The starting design was a 70-residue helical minibinder directed at dephospho-CoA kinase.

Target: MPFPPRLVALCGNPTSGKTEAARILAEFGYELVDDGRPLRQIAIEYLGLTRDQVYTQEGKLEFVELNGRRIQVREILGELGNAFEEKFGGDIIPLMSSRLLDPAKRYVFGSVRRKQGLFWRKQGARVLEIVNPLAGPSAFEFDSFDRSAVHSVIINNGLARHLPVEEARADLRAKLVRALAL

Starting binder: MSKKEKLIKELGFKDELELDIFIAMFKFLSRNSSEGDDLFREIRERFDRLNPNGPFGFSFDDLFDRLDRY

This is the structural model for those sequences.
Amino acid sequence: MPFPPRLVALCGNPTSGKTEAARILAEFGYELVDDGRPLRQIAIEYLGLTRDQVYTQEGKLEFVELNGRRIQVREILGELGNAFEEKFGGDIIPLMSSRLLDPAKRYVFGSVRRKQGLFWRKQGARVLEIVNPLAGPSAFEFDSFDRSAVHSVIINNGLARHLPVEEARADLRAKLVRALAL
Amino acid sequence: MSKKEKLIKELGFKDELELDIFIAMFKFLSRNSSEGDDLFREIRERFDRLNPNGPFGFSFDDLFDRLDRY
């Protein structure tokens, strides 16, 4: 695999710092891709959910009325994902996203879940797990990911070490630069 | 009996939520792919391979034709 890699996939628990890692990679020319976009797009356009409901932690905890049932947004997304994977295969979601990639561009996939890391690894992505000691695991299957896909673990521990926010970010940046030979 | 209730029984869906998810999936495919598209063909082939008895005896094309009209 050549370095720096053209494709980077980020996984890790909620609040691990994946979003900040993706922003750092954008400074090196990576475009952020939501590999779950088909799922969220369907939820918004055809099931009546709002963008905030499907993209934010607070929104995903909201309840909506769907066909006379009161159901949590996170559960709708999980059932939609399960239906896709059951009928079309475990890598269907990233498969639908992959057709939009420009081979001349660099991409970062900011929060790969389930078996998606294995799919992107086969496409040549370097798969990084971001670990923050202050972030615990999620009880929700929607947030799960397959650790067997991970190439390297980045310990995002600046805040746990009581560094100021700016220094914690610089620490994360340095670790990403070393891991990806940026 | 409503059209949706009829489809649920005829096609063997568990409930209206499952039917609505499938309608949404097929509308998404219809809007974002053409039938000659490599992605559309891959999705059809995967469905038929992974569901050889079909949900309720229907192929991808049978379901797509019935549900695309919603």
């Amino acid at each position: 695999m050549p370095f720096p890699p053209r494709l980077v996939a980020l996984c890790g628990n909620p609040t691990s710092g994946k979003t900040e890692a993706a922003r750092i990679l954008a400074e090196f020319g990576y475009e952020l891709v939501d590999d779950g976009r088909p799922l969220r797009q369907i939820a918004i356009e055809y099931l009546g959910l709002t963008r905030d409901q499907v993209y934010t932690q607070e929104g995903k905890l909201e309840f909506v009325e769907l066909n006379g049932r009161r159901i949590q947004v996170r559960e709708i997304l999980g059932e939609l994902g399960n239906a896709f994977e059951e009928k079309f295969g475990g890598d269907i979601i990233p498969l639908m996203s992959s057709r939009l990639l420009d081979p001349a561009k660099r991409y970062v996939f900011g929060s790969v879940r389930r078996k998606q890391g294995l799919f992107w690894r086969k496409q040549g992505a370097r798969v990084l797990e971001i670990v923050n000691p202050l972030a615990g695991p999620s009880a929700f299957e929607f947030d799960s990911f397959d650790r067997s896909a991970v190439h390297s673990v980045i310990i995002n521990n600046g805040l746990a070490r009581h560094l100021p926010v700016e220094e914690a970010r610089a620490d994360l940046r340095a670790k990403l630069v070393r891991a990806l030979a940026l | 009996m409503s059209k949706k209730e009829k489809l649920i029984k005829e096609l063997g869906f568990k409930d209206e939520l499952e039917l609505d998810i499938f309608i949404a999936m097929f509308k998404f495919l219809s809007r974002n792919s053409s039938e000659g598209d490599d992605l559309f063909r891959e999705i059809r082939e995967r469905f038929d391979r992974l569901n050889p008895n079909g949900p309720f005896g229907f192929s991808f094309d049978d379901l797509f034709d019935r549900l695309d009209r919603y």

Structures and outcomes alike were computed, not measured, so every verdict on binding is a prediction.

The binder sat mainly on helices 2 and 3. Helix 2 ran across a largely hydrophobic surface including target I42, Y46, L47, L80 and F84, while helix 3 covered target F88, I92, L95 and M96. Polar contacts lined the rim. Each round was compared with the baseline, the best design up to that point.

## Round 1

When D20→L, F22→Y and E42→M were introduced, the predicted complex was much weaker. Binder D20 had hydrogen-bonded to target N67, F22 had rested against target K87, and E42 against target L95. The variant could not be placed reliably, and the three effects could not be separated.

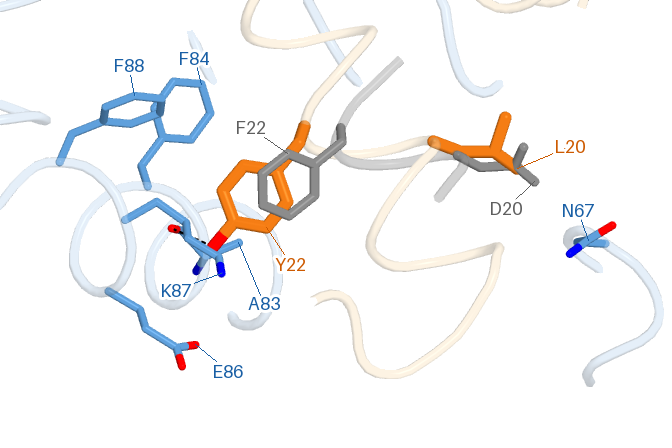
F22→Y and D20→L near target N67, F84, K87 and F88, with old side chains gray, new ones orange and target residues blue. Each close-up shows one of several predicted models, with close polar atoms joined by dashes; only those that persist from model to model count as bonds in the text.

## Round 2

D20→L was assessed alone, and the predicted verdict was a loss. Again no dependable pose emerged. Leucine's side chain cannot hydrogen-bond, so losing the link to target N67 was a likely cause. The milder decline suggested that round 1's other substitutions had added a cost.

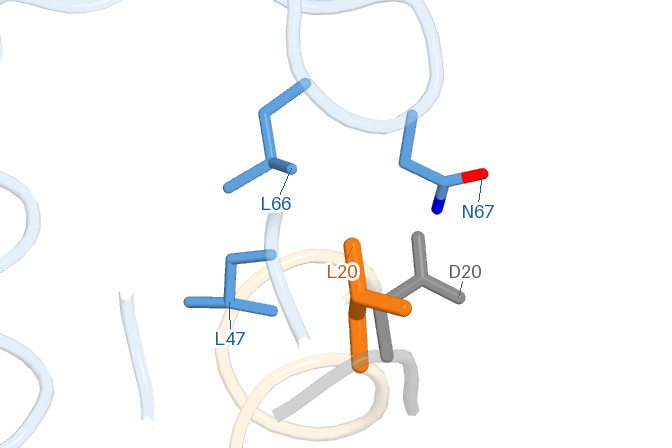
D20→L beside target L47, L66 and N67.

## Round 3

With I21→Y and N32→Q, the forecast for binding was a large improvement. Binder Y21 kept isoleucine's contacts with target E79 and L80, reached target L47, and hydrogen-bonded to target E79. Tyrosine's ring and hydroxyl plausibly suited this mix of greasy and acidic neighbors. Neither residue at binder position 32 touched the target consistently, making Y21 the likelier contributor, though it was not tested alone. Both entered the baseline.

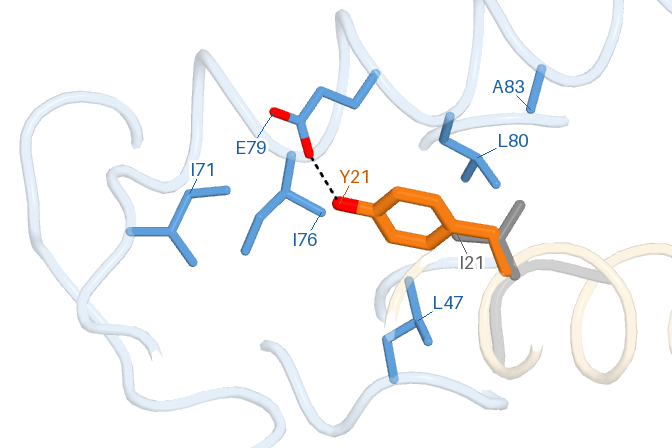
I21→Y among target L47, I76, E79 and L80.

## Round 4

The binder bearing L29→F was predicted to hold the target about as well as the baseline. The ring extended leucine's contact with target F88 to F84 and M96, but binder I43 lost touch with target I92. The changes may have cancelled out, and L29 stayed.

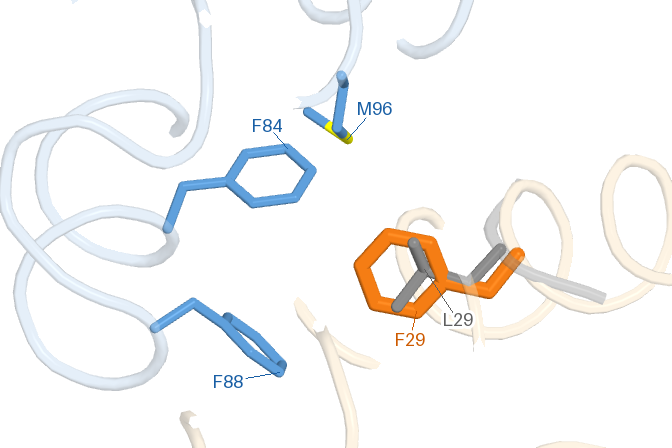
L29→F beside target F84, F88 and M96.

## Round 5

M25→Y, R46→L and L50→K together appeared unfavorable to modelled binding. Binder position 25 shifted from target L80 and A83 toward I42 and M96, and position 50 from target F88 to K87. Binder L46 touched target I92 but gave up arginine's salt bridge to target D91 and hydrogen bond to the target F88 backbone, a plausible part of the cost.

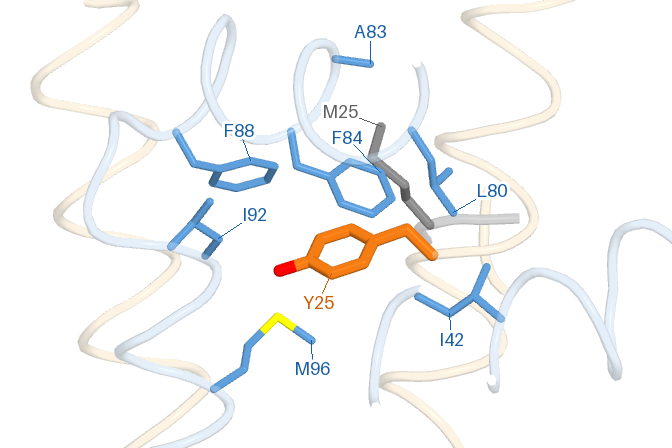
M25→Y among target I42, L80, A83, F84 and M96.

## Round 6

For E16→Q, L29→Q and R46→N, the predicted effect was strongly unfavorable, and no trustworthy pose was found. Binder E16 had lain against target N67. Glutamine replaced a hydrophobic neighbor of target F88, and the short, neutral asparagine could not reproduce the salt bridge to target D91. Any of these changes might have contributed.

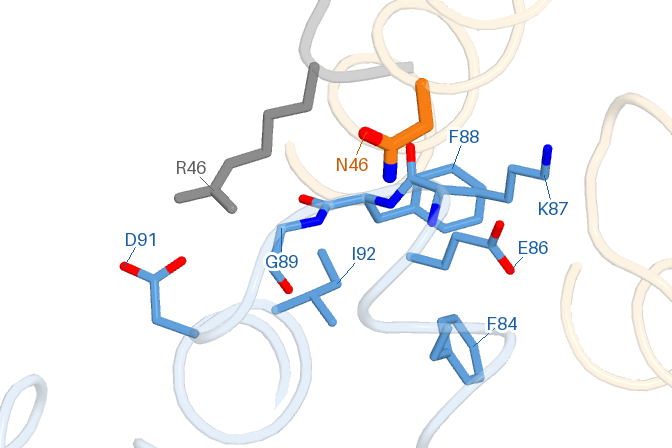
R46→N overlaid on the earlier pose, near target F88, D91 and I92.

## Round 7

Once F28→L and E42→Y were made, the modelled complex was far weaker. Binder L28 touched target Q41, I42 and M96 but lost the ring's contacts with target P38 and Y46, perhaps being too small to span that patch. Binder Y42 still met target L95, while binder R46 lost its hydrogen bond to the target backbone.

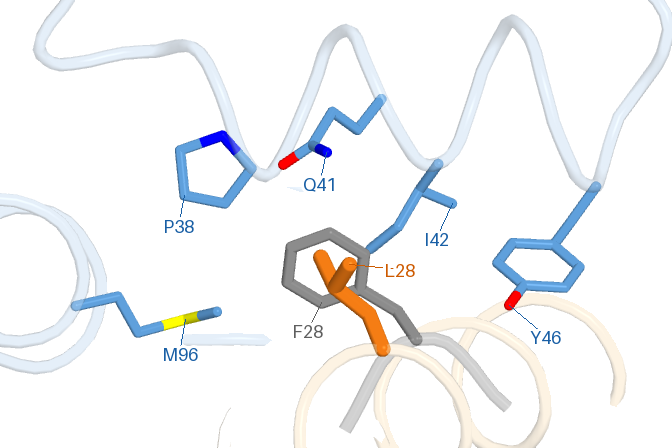
F28→L among target P38, Q41, I42, Y46 and M96.

## Round 8

S33→G and E42→R returned a predicted loss. Binder position 33 only grazed target R99 either way, and R42 touched target L95 as glutamate had. Binder R46 again lost its hydrogen bond to the target backbone, possibly disturbed by a new positive charge one helical turn away.

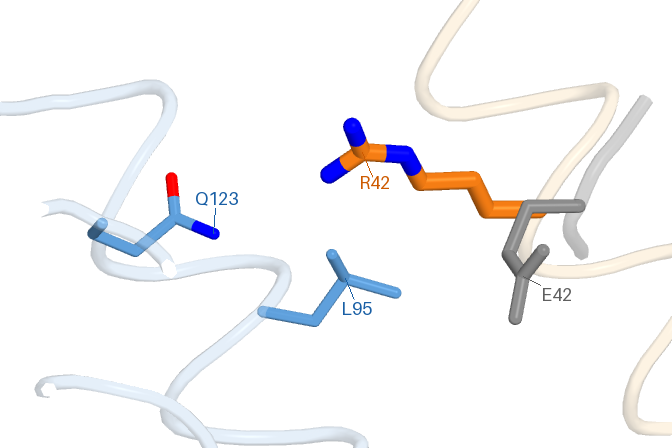
E42→R near target L95 and Q123.

## Round 9

With Y21→R and R46→V, the expected result was severely impaired binding, and the variant's placement was uncertain. The pair removed both the ring lying against target L47 and L80 and the charge paired with target D91. An arginine at binder position 21 could in principle pair with target E79, but that evidently did not rescue the combination.

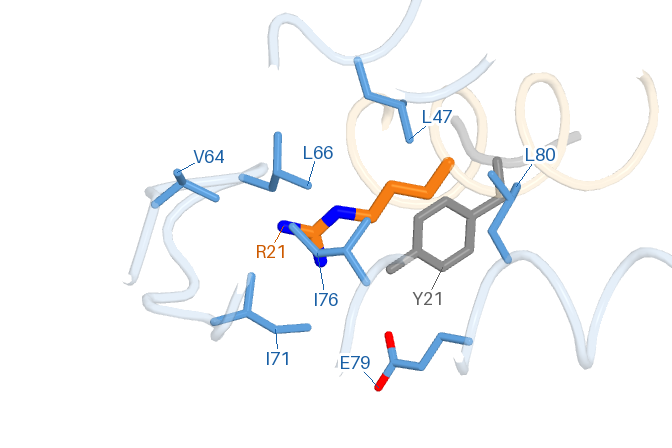
Y21→R overlaid on the earlier pose, near target L47, E79 and L80.

## Round 10

The binder carrying D15→K, I43→V and F47→M was predicted to bind much worse than the baseline. Binder position 15 remained peripheral. The smaller V43 lost target I92, M47 lost target K87, and binder F22 and F60 slipped off target K87 and F88, respectively. Thinner packing around this loop end of the target helix was a likely explanation.

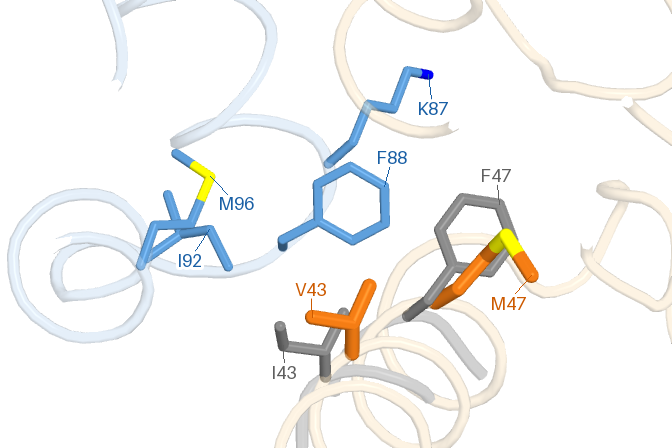
I43→V and F47→M beside target K87, F88 and I92.

## Round 11

K27→G proved unfavorable to predicted binding. Binder K27 had leaned on target Y46, whereas glycine offered only a backbone hydrogen bond to it. That probably did not repay the lost packing, and glycine also tends to destabilize helices.

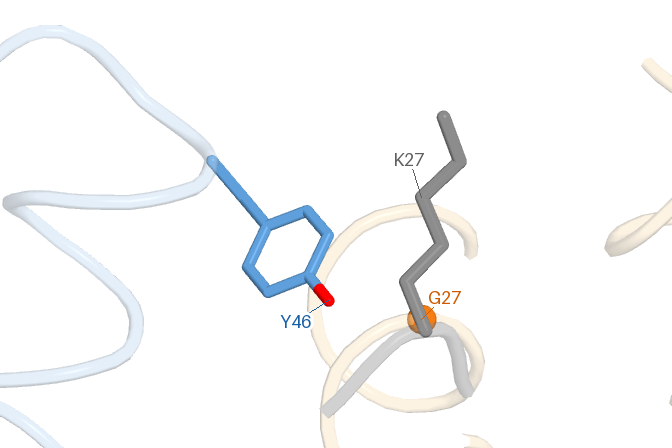
K27→G beside target Y46.

## Round 12

The computed effect of F28→W was favorable. Binder W28 kept the contacts with target P38, I42 and Y46, reached target M96 and L100, and hydrogen-bonded to target Q41. The larger indole, with its NH donor, seemed to fit a broad hydrophobic patch with a polar edge, consistent with the decline when leucine was tried there. W28 joined the baseline.

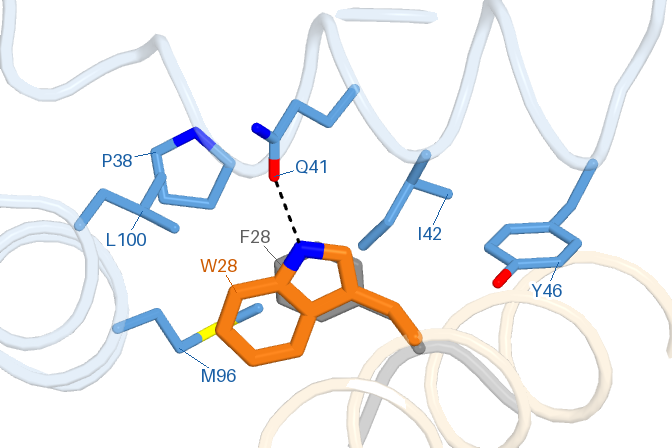
F28→W among target P38, Q41, I42, Y46, M96 and L100.

## Round 13

When L39→F and F47→W were introduced, the predicted complex was about as tight as before. Binder F39 added target M96 to its contacts with target L95 and R99, W47 kept target K87 and F88, and binder I43 lost target I92. The extra bulk was tolerated but not adopted.

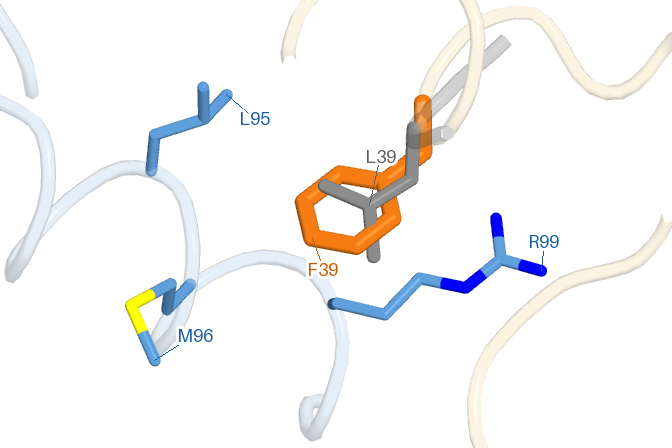
L39→F beside target L95, M96 and R99.

## Round 14

L17→E, F22→L and L50→P drew a verdict of heavy predicted loss, with no reliable pose. Binder L17 had touched target L66 and R69, F22 had spanned target A83, F84, K87 and F88, and L50 had met target F88. Reduced hydrophobic cover and a proline in helix 3 were both plausible causes.

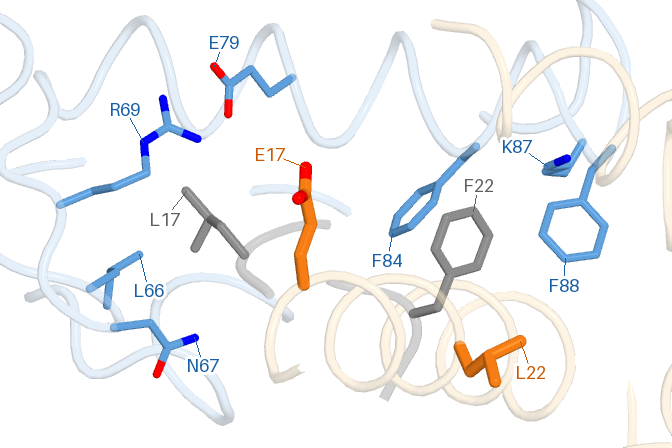
L17→E and F22→L overlaid on the earlier pose, near target L66, R69, F84 and K87.

## Round 15

With M25→F, F47→W and L50→K, the forecast was essentially no change. Binder F25 retained target F84, F88 and M96 but not I42 or I92. W47 kept its neighbors, and K50 lay along target K87, F88 and G89. Binder K14 gained a salt bridge to target E86, perhaps offsetting binder R46's lost hydrogen bond to the target backbone. The baseline stood.

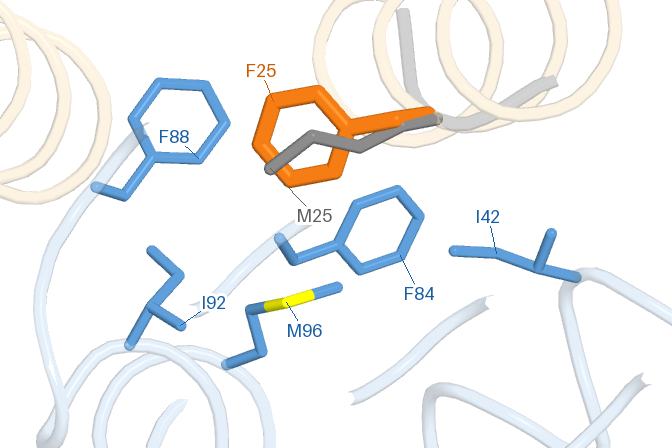
M25→F among target I42, F84, F88, I92 and M96.

## Round 16

The binder bearing M25→Q, R31→N and F60→A was expected to bind far worse, and could not be positioned with confidence. The substitutions put a polar amide where methionine had met target F84, F88 and M96, removed the charge paired with target E45, and deleted a ring beside target F88. Their individual costs were unresolved.

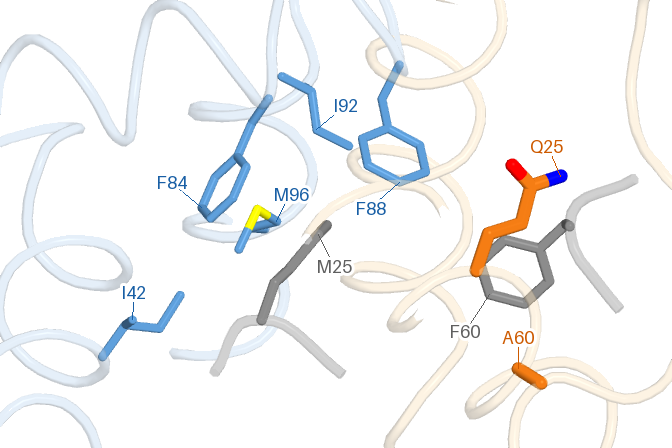
M25→Q and F60→A overlaid on the earlier pose, near target F84, F88 and M96.

## Round 17

M25→F, L39→F and F47→W together were favorable to predicted binding. Binder F25 lay against target F84, F88 and M96, F39 against target L95, M96 and R99, and W47 against target K87 and F88. Comparison with round 13 suggested that F25 helped in this setting, although its set in round 15 had been neutral. The contacts did not clearly explain the difference. All three were carried forward.

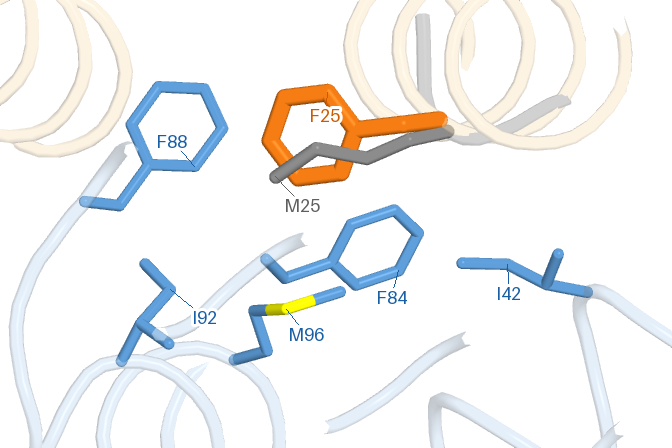
M25→F beside target F84, F88, I92 and M96.

## Round 18

For F39→D, I43→W and L50→Y, the modelled effect was strongly unfavorable. Binder D39 hydrogen-bonded to target Q123 but left target L95, M96 and R99. W43 spread from target F88 onto I92 and L95, while Y50 made no lasting contact. Binder R46 lost its links to target F88 and D91, possibly crowded out by the tryptophan.

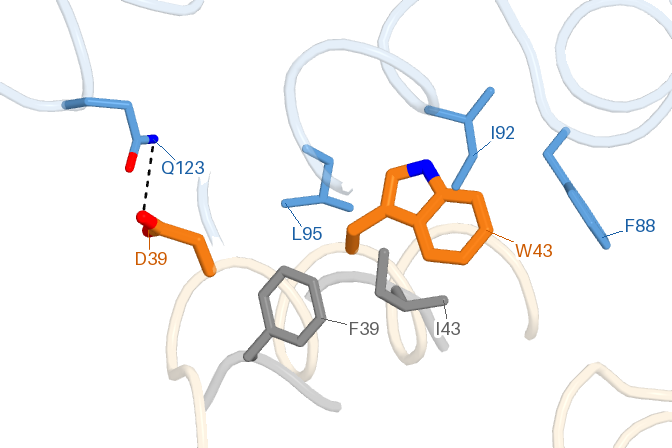
I43→W and F39→D near target F88, I92, L95 and Q123, with the old binder overlaid on the new pose.

## The final design

The best design came from round 17 and carried I21→Y, M25→F, F28→W, N32→Q, L39→F and F47→W. Its predicted binding was far better than the starting design's, with a confidently modelled interface.

Final binder: MSKKEKLIKELGFKDELELDYFIAFFKWLSRQSSEGDDFFREIRERWDRLNPNGPFGFSFDDLFDRLDRY

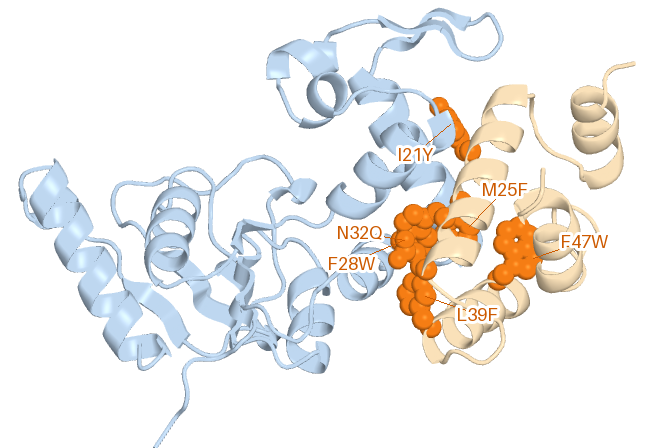
The final complex, with the target pale blue, the binder pale orange and side chains that differ from the start as orange spheres.

The predictions favored aromatic side chains along binder helix 2, especially ones able to hydrogen-bond: Y21 against target L47, E79 and L80, and W28 between target Y46, M96 and Q41. Binder F25, F39 and W47 were favored as a set over target F84, F88, L95 and M96. Bulk alone was not enough, as L29→F showed.

At the rim, the predictions favored keeping binder D20 for target N67 and K27 against target Y46. With less certainty, since they were only changed alongside other residues, they supported binder R46 for target D91 and the F88 backbone, and hydrophobic F22 and I43. Designs to avoid were those that shrank the hydrophobic contacts or made them polar, put glycine or proline in the interface helices, or stripped out these polar anchors.